Biochemist: The target is an HNH nuclease domain-containing protein from Streptomyces: MPMGNAVSGVKKRRRRRPAGWLSRREYAVKRRCEEWGVPYETVSRAKVFNRDGWICQLCGQPIDRVIRFPKPLSKSLDHIVPLSHGPGTPGHVLSNCQAAHLGCNSSKGNRV

The starting binder is an antibody Fv: VH: EVQLQQSGPELVQPGASVKISCKTSGYFTTKQYIHWVKQSHGKSLEWIGGINLGNGRTSYKQSFKDKATLTVDKSSSTAYMELNSLTSEDSAVYYCATGGFQYWGQGTLVTVSA VL: DILLTQSPAILSVSPGERVSFSCRASQSIDDGQHWFQQRINGSPRLLIEYTSNLVSGIPSRFSGSGSGTDFTLTINSVESEDIADYYCQQSYNRPYTFGSGTKLEIK

Where do they meet?

Structural biologist: Mainly along the target loop from Gln57 to Asp64, with Pro72 and Leu73 to one side. The structures are computed, and every outcome reflects a predicted interface rather than a measured affinity. Numbering is sequential along each chain. I call binder residues heavy or light; all others are the target's. Each step is compared with the reference, the best design so far.

Biochemist: Could light Y92R with light R94G weaken the interaction?

Structural biologist: Yes, it likely does. In the reference, light Tyr92 rests on Pro72 and Leu73, while light Arg94 touches Cys59 and hydrogen-bonds to the Leu58 backbone. The variant cannot be placed reliably, and either substitution could be responsible.

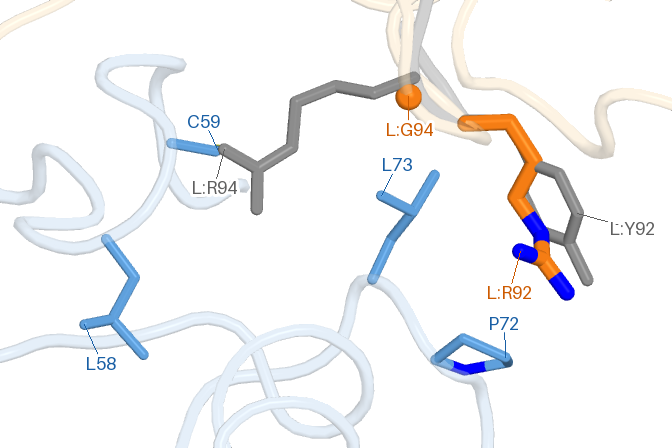
Light Y92R and R94G beside target Leu58, Cys59, Pro72 and Leu73, with old side chains gray, new ones orange and target residues blue. Throughout, dashed lines are the polar contacts of just the one model drawn; a bond that most other predictions lack is treated as absent in the text.

Biochemist: So if I introduce heavy G99N, does binding go down?

Structural biologist: Yes, it is predicted to drop. Heavy Gly99, in CDR-H3, only grazes Ile55 and Pro62. There may be little room for a side chain, though the variant's pose is too uncertain to tell.

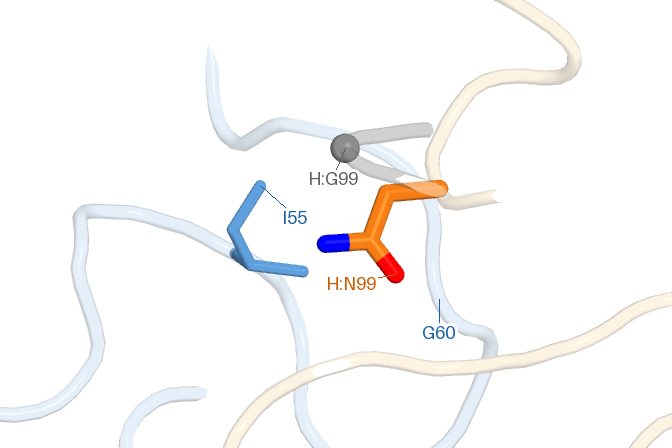
Heavy G99N with target Ile55 and Gly60.

Biochemist: Would light D30E, Y50L and Y92E be expected to raise or lower binding?

Structural biologist: Lower it sharply, most likely. Light Tyr50 hydrogen-bonds to His101 and the Pro62 backbone and lies against Pro62, Asp64, Ile67 and Leu73. Light Tyr92 covers Pro72 and Leu73, whereas light Asp30 just brushes Pro72. Losing both rings plausibly strips that largely nonpolar patch of its partners, but no dependable pose emerges.

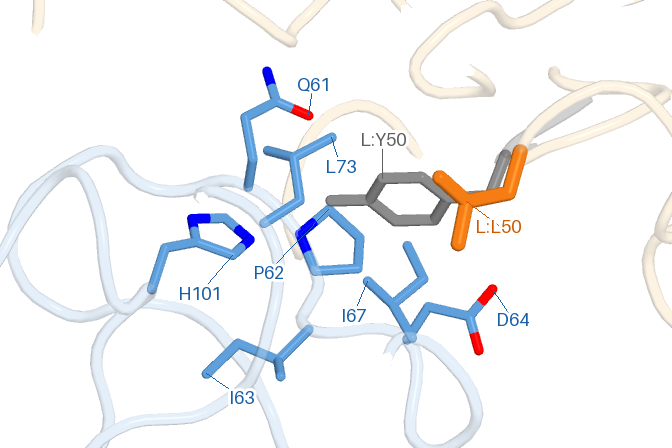
Light Y50L, overlaid on the earlier pose, with target Pro62, Asp64, Ile67, Leu73 and His101.

Biochemist: Could light N53K weaken the interaction?

Structural biologist: Unlikely; it is predicted to strengthen it, and becomes the reference. Light Asn53, in CDR-L2, hydrogen-bonds to Asp64. The lysine holds no steady contact here, although heavy His35 gains a hydrogen bond to Gln61. A positive charge near the acidic Asp64 may be what helps.

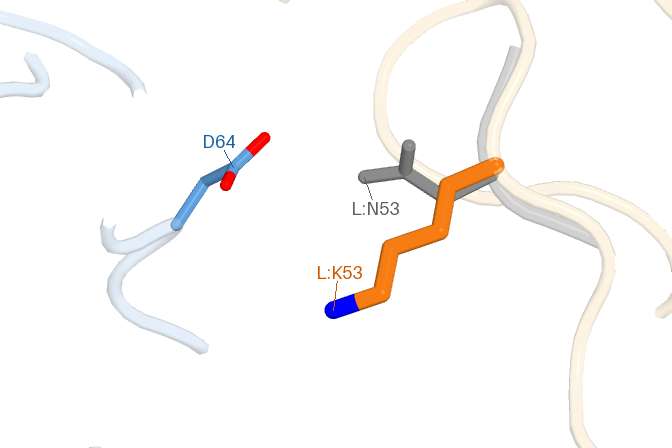
Light N53K with target Asp64.

Biochemist: If I introduce heavy Y33L and G99S, does binding go down?

Structural biologist: Yes, predicted binding drops steeply. Heavy Tyr33 lies against Cys59 and Gly60, and heavy Gly99 skims Ile55 and Pro62. Losing the flat ring or crowding CDR-H3 could each hurt; the variant's placement is unresolved.

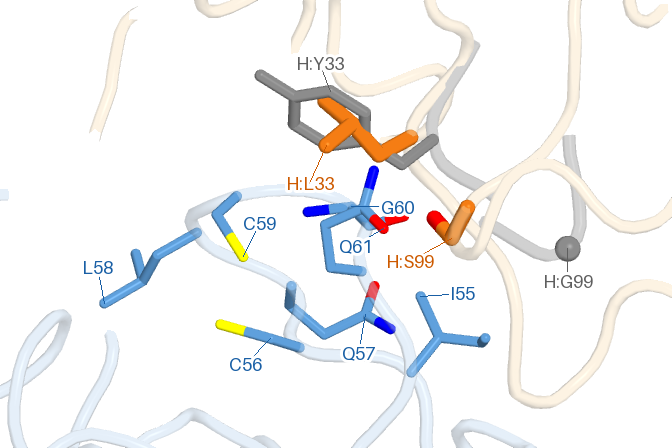
Heavy Y33L and G99S, overlaid on the earlier pose, with target Ile55 through Gln61.

Biochemist: Relative to the reference, would heavy G54Y with light Y96F raise or lower binding?

Structural biologist: Raise it, by prediction, so both carry forward. Light Tyr96 hydrogen-bonds to the Cys59 backbone and touches Gln61. Phenylalanine gives up that bond but packs against both residues, and light Arg94 regains contact with Cys59. Heavy position 54 has no lasting contact either way. The hydroxyl seems dispensable, but neither substitution can take sole credit.

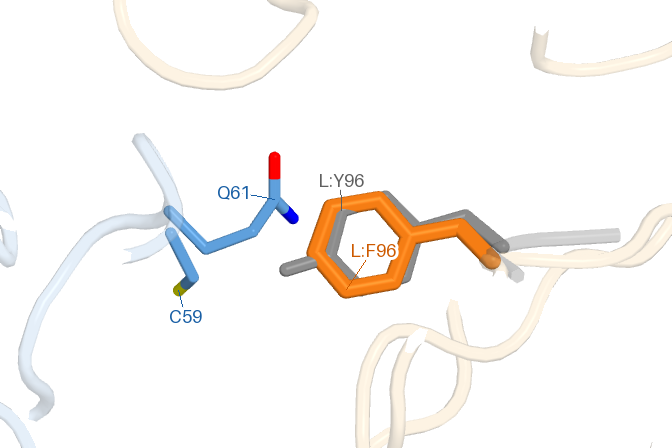
Light Y96F with target Cys59 and Gln61.

Biochemist: Could heavy H35D weaken the interaction?

Structural biologist: Yes, it likely weakens it greatly. Heavy His35 sits against Gly60 and hydrogen-bonds to its backbone and to Gln61. Aspartate keeps only the Gln61 bond. Heavy Asn52 also loses its bond to the Gln57 backbone, light Tyr50 its bond to His101, and heavy Arg57 its packing on Leu58, though light Asp31 gains a salt bridge to Lys71. A short carboxylate apparently cannot replace a ring that both packs and donates hydrogen bonds.

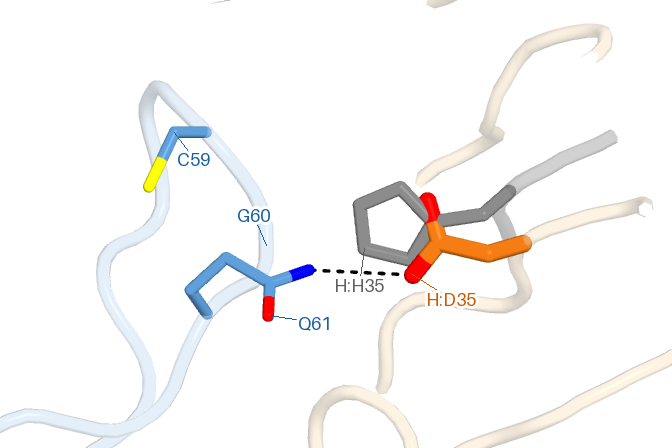
Heavy H35D with target Cys59, Gly60 and Gln61.

Biochemist: So if I introduce heavy N52H, heavy Q102R and light R94K, does binding go down?

Structural biologist: No, it is predicted to go up, giving a new reference. Heavy His52 keeps a hydrogen bond to Gln57 and trades the asparagine's backbone bond for packing. Heavy Arg102 reaches Pro62, where glutamine has no stable contact, and light Lys94 preserves the contacts with Leu58 and Cys59. Heavy Lys31 shifts from Gln57 to Arg51, and heavy Arg57 releases Val112. The added packing may explain the joint gain.

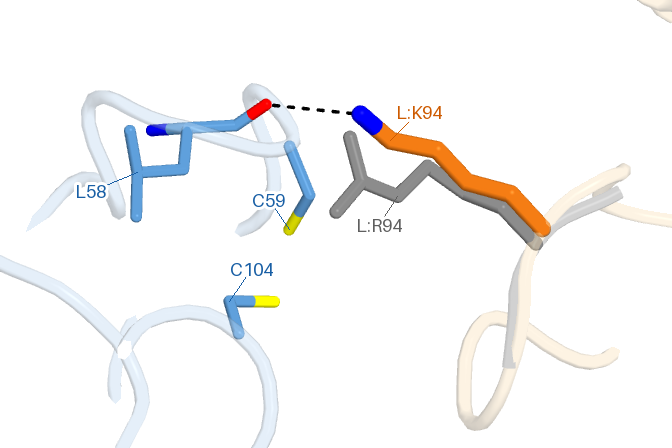
Light R94K with target Leu58, Cys59 and Cys104.

Biochemist: Would light I29P, G32R and F96G be expected to raise or lower binding?

Structural biologist: Lower it greatly, most likely. Light Phe96 packs against Cys59 and Gln61, while light Ile29 and Gly32 scarcely reach Leu73. Without a trustworthy pose, I can only suggest that glycine leaves a cavity while proline and arginine distort CDR-L1.

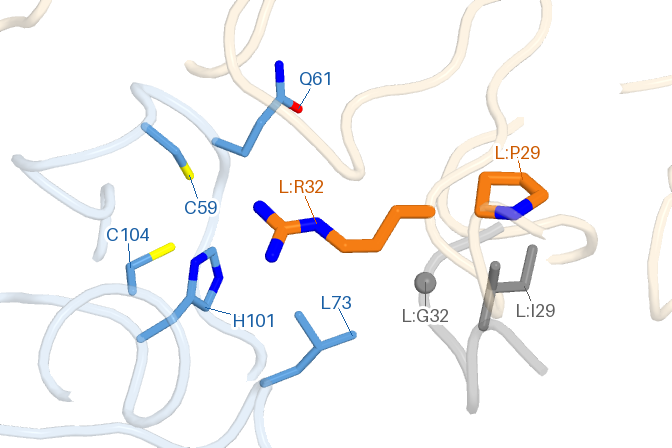
Light G32R and I29P with target Cys59, Gln61, Leu73 and His101.

Biochemist: Could heavy Y33I, heavy G100L and light D30F weaken the interaction?

Structural biologist: Yes, a large loss is expected. Heavy Gly100 hydrogen-bonds to Gly60, backbone to backbone, a close approach that leucine might obstruct. The heavy Tyr33 ring over Cys59 and Gly60 goes too, while light Asp30 has little contact to lose. The new contacts cannot be modelled confidently.

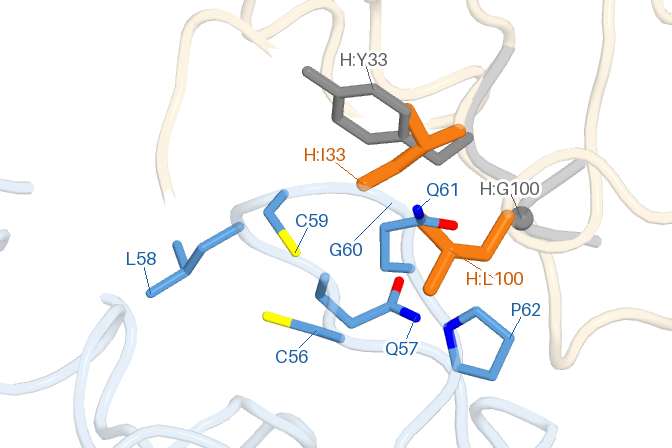
Heavy Y33I and G100L, overlaid on the earlier pose, with target Cys56 through Pro62.

Biochemist: If I introduce heavy T29E, heavy R57F and light Y50I, does binding go down?

Structural biologist: No, predicted binding holds steady, and the reference stays. Light Ile50 retains packing on Pro62 and Asp64 without the tyrosine's hydrogen bonds. Heavy Glu29 loses threonine's bond to the Arg51 backbone, and heavy Lys31, Gly100 and Arg102 lose contacts too. However, heavy Phe57 and Tyr33 now pack against Leu58, and light Asp31 against Ile67, albeit near the like-charged Asp64. New nonpolar contact may offset the losses.

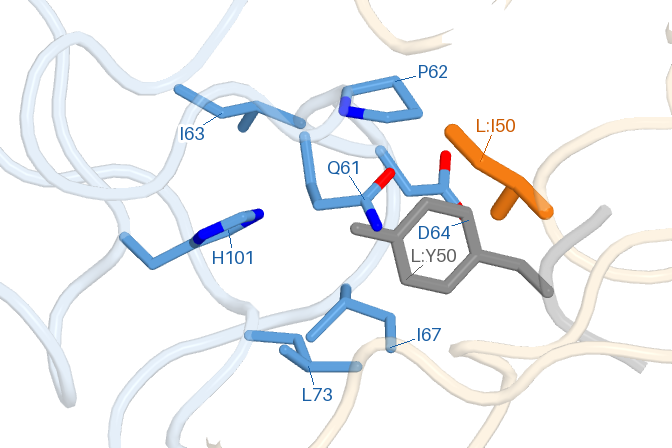
Light Y50I with target Pro62, Asp64, Ile67, Leu73 and His101.

Biochemist: Would heavy K31T with G100N raise or lower binding?

Structural biologist: Lower it substantially, the prediction says. Heavy Lys31 leans on Arg51 despite their shared charge, and heavy Gly100 bonds to the Gly60 backbone. Crowding at the glycine could outweigh any relief of repulsion, but no reliable pose confirms that.

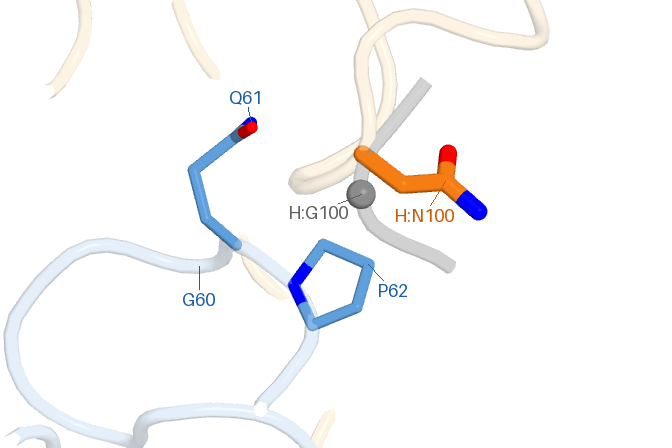
Heavy G100N with target Gly60, Gln61 and Pro62.

Biochemist: Could heavy I34V with light S91N weaken the interaction?

Structural biologist: Unlikely; the pair is expected to strengthen it, and joins the reference. Light Ser91 simply touches Gln61, whereas the longer asparagine also hydrogen-bonds to it. Heavy position 34 has no persistent contact before or after. Heavy Arg57 recovers its Val112 bond as light Lys94 loses its bond to Leu58. Pairing two amides is a plausible benefit, though this step does not isolate it.

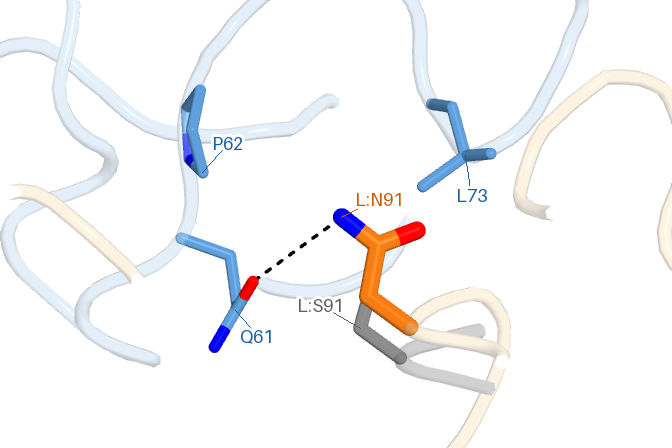
Light S91N with target Gln61, Pro62 and Leu73.

Biochemist: So if I introduce heavy F28G, light D30E and light K94V, does binding go down?

Structural biologist: Yes, it is computed to drop. Heavy Phe28 rests on Gly53 and light Lys94 on Cys59, and neither shorter replacement keeps that contact. Light position 30 stays at the fringe of Lys71 and Pro72, so lost packing seems the likelier cause.

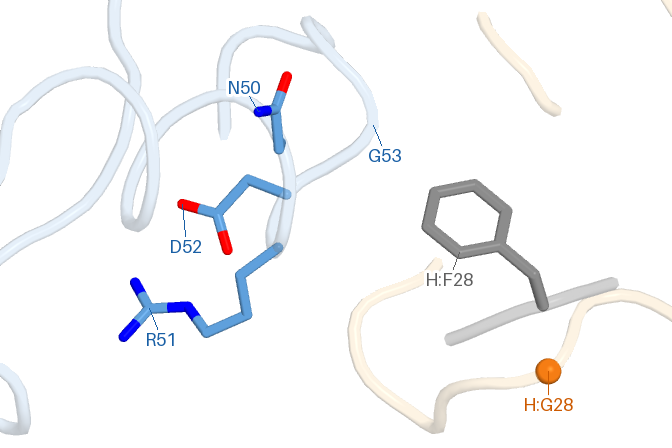
Heavy F28G with target Asn50 through Gly53.

Biochemist: Would light D31F, N91H and Y92L be expected to raise or lower binding?

Structural biologist: Lower it, most likely. Light His91 touches Gln61 without the hydrogen bond, light Leu92 keeps Leu73 but loses Pro72, and light position 31 remains marginal. Heavy Gly100 and Arg102 also lose their contacts. Light His34 now engages Gln61 and Pro62, and light Asp30 forms a salt bridge with Lys71, but these apparently do not compensate.

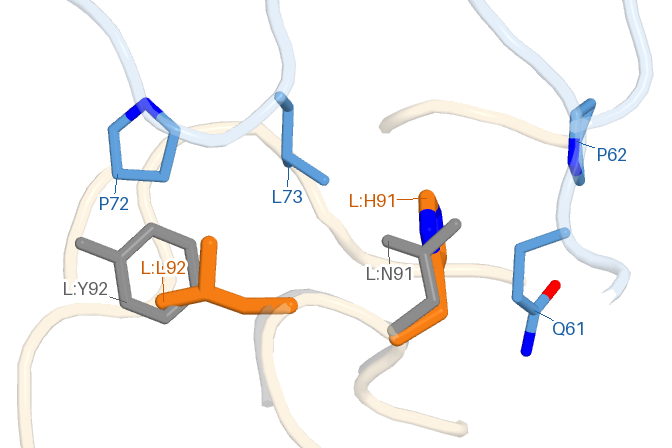
Light N91H and Y92L with target Gln61, Pro62, Pro72 and Leu73.

Biochemist: Could heavy Y27Q with light K94R weaken the interaction?

Structural biologist: Unlikely; it is predicted to stay similar, so neither is kept. Either long, basic side chain at light 94 packs against Cys59, and heavy Tyr27 gives up only a faint touch on Ile55. Heavy Phe28 leaves Gly53 while light Glu49 meets Pro62, perhaps an even trade.

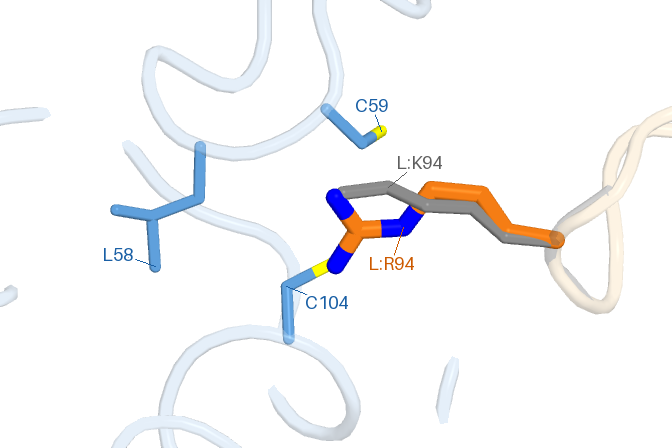
Light K94R with target Leu58, Cys59 and Cys104.

Biochemist: If I introduce heavy R57N, does binding go down?

Structural biologist: No, modelled binding holds steady, and the reference is unchanged. Heavy Arg57 hydrogen-bonds to the Val112 backbone, while asparagine finds no regular partner. That bond to the end of the target chain seems to contribute little.

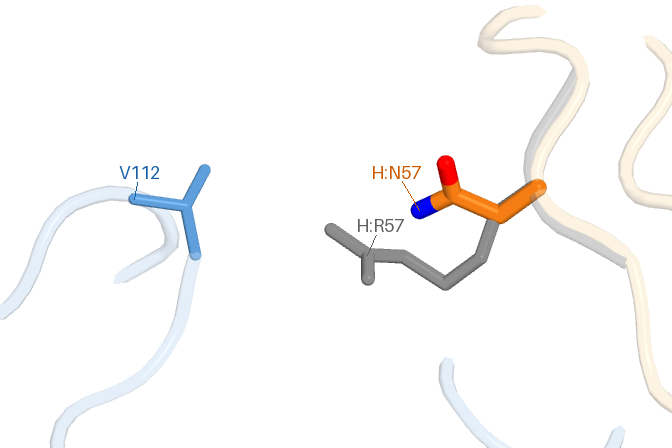
Heavy R57N with target Val112.

Biochemist: Which design comes out best overall?

Structural biologist: The one carrying heavy I34V, N52H, G54Y and Q102R with light N53K, S91N, R94K and Y96F: VH: EVQLQQSGPELVQPGASVKISCKTSGYFTTKQYVHWVKQSHGKSLEWIGGIHLYNGRTSYKQSFKDKATLTVDKSSSTAYMELNSLTSEDSAVYYCATGGFRYWGQGTLVTVSA VL: DILLTQSPAILSVSPGERVSFSCRASQSIDDGQHWFQQRINGSPRLLIEYTSKLVSGIPSRFSGSGSGTDFTLTINSVESEDIADYYCQQNYNKPFTFGSGTKLEIK

Its predicted binding is far better than the starting design's, and its interface is modelled confidently, with light Lys53 now forming a salt bridge to Asp64.

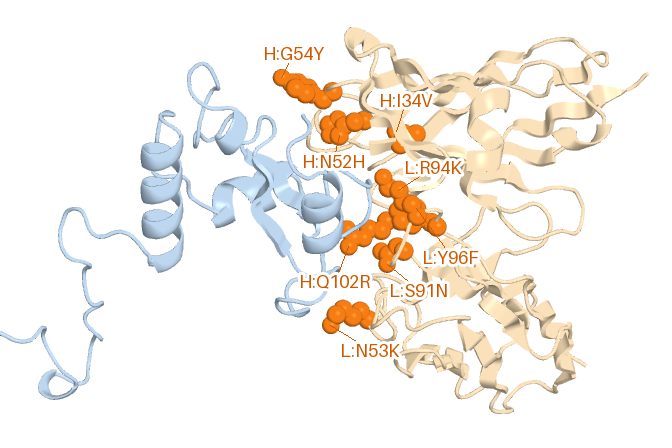
The final complex, with the target pale blue, the binder pale orange and side chains that differ from the start as orange spheres.

Biochemist: What does this target want from a binder?

Structural biologist: The predictions favor a close fit around Cys59, Gly60 and Gln61. Single substitutions support histidine over aspartate at heavy 35, glycine over asparagine at heavy 99, and lysine over asparagine at light 53, near Asp64.

Combined substitutions suggest aromatic rings at heavy 33 and light 96 against the central loop, and at light 92 over Pro72 and Leu73. They also point to glycine at heavy 100, an amide at light 91 for Gln61, lysine or arginine at light 94 for Cys59, histidine at heavy 52 for Gln57, and arginine at heavy 102 for Pro62. Heavy 57 is tolerant, and light 50 accepts isoleucine, at least alongside other changes.

The predictions favor designs that avoid enlarging the CDR-H3 glycines, putting an acid at heavy 35, or trimming the side chains that cover Cys59 and Pro72.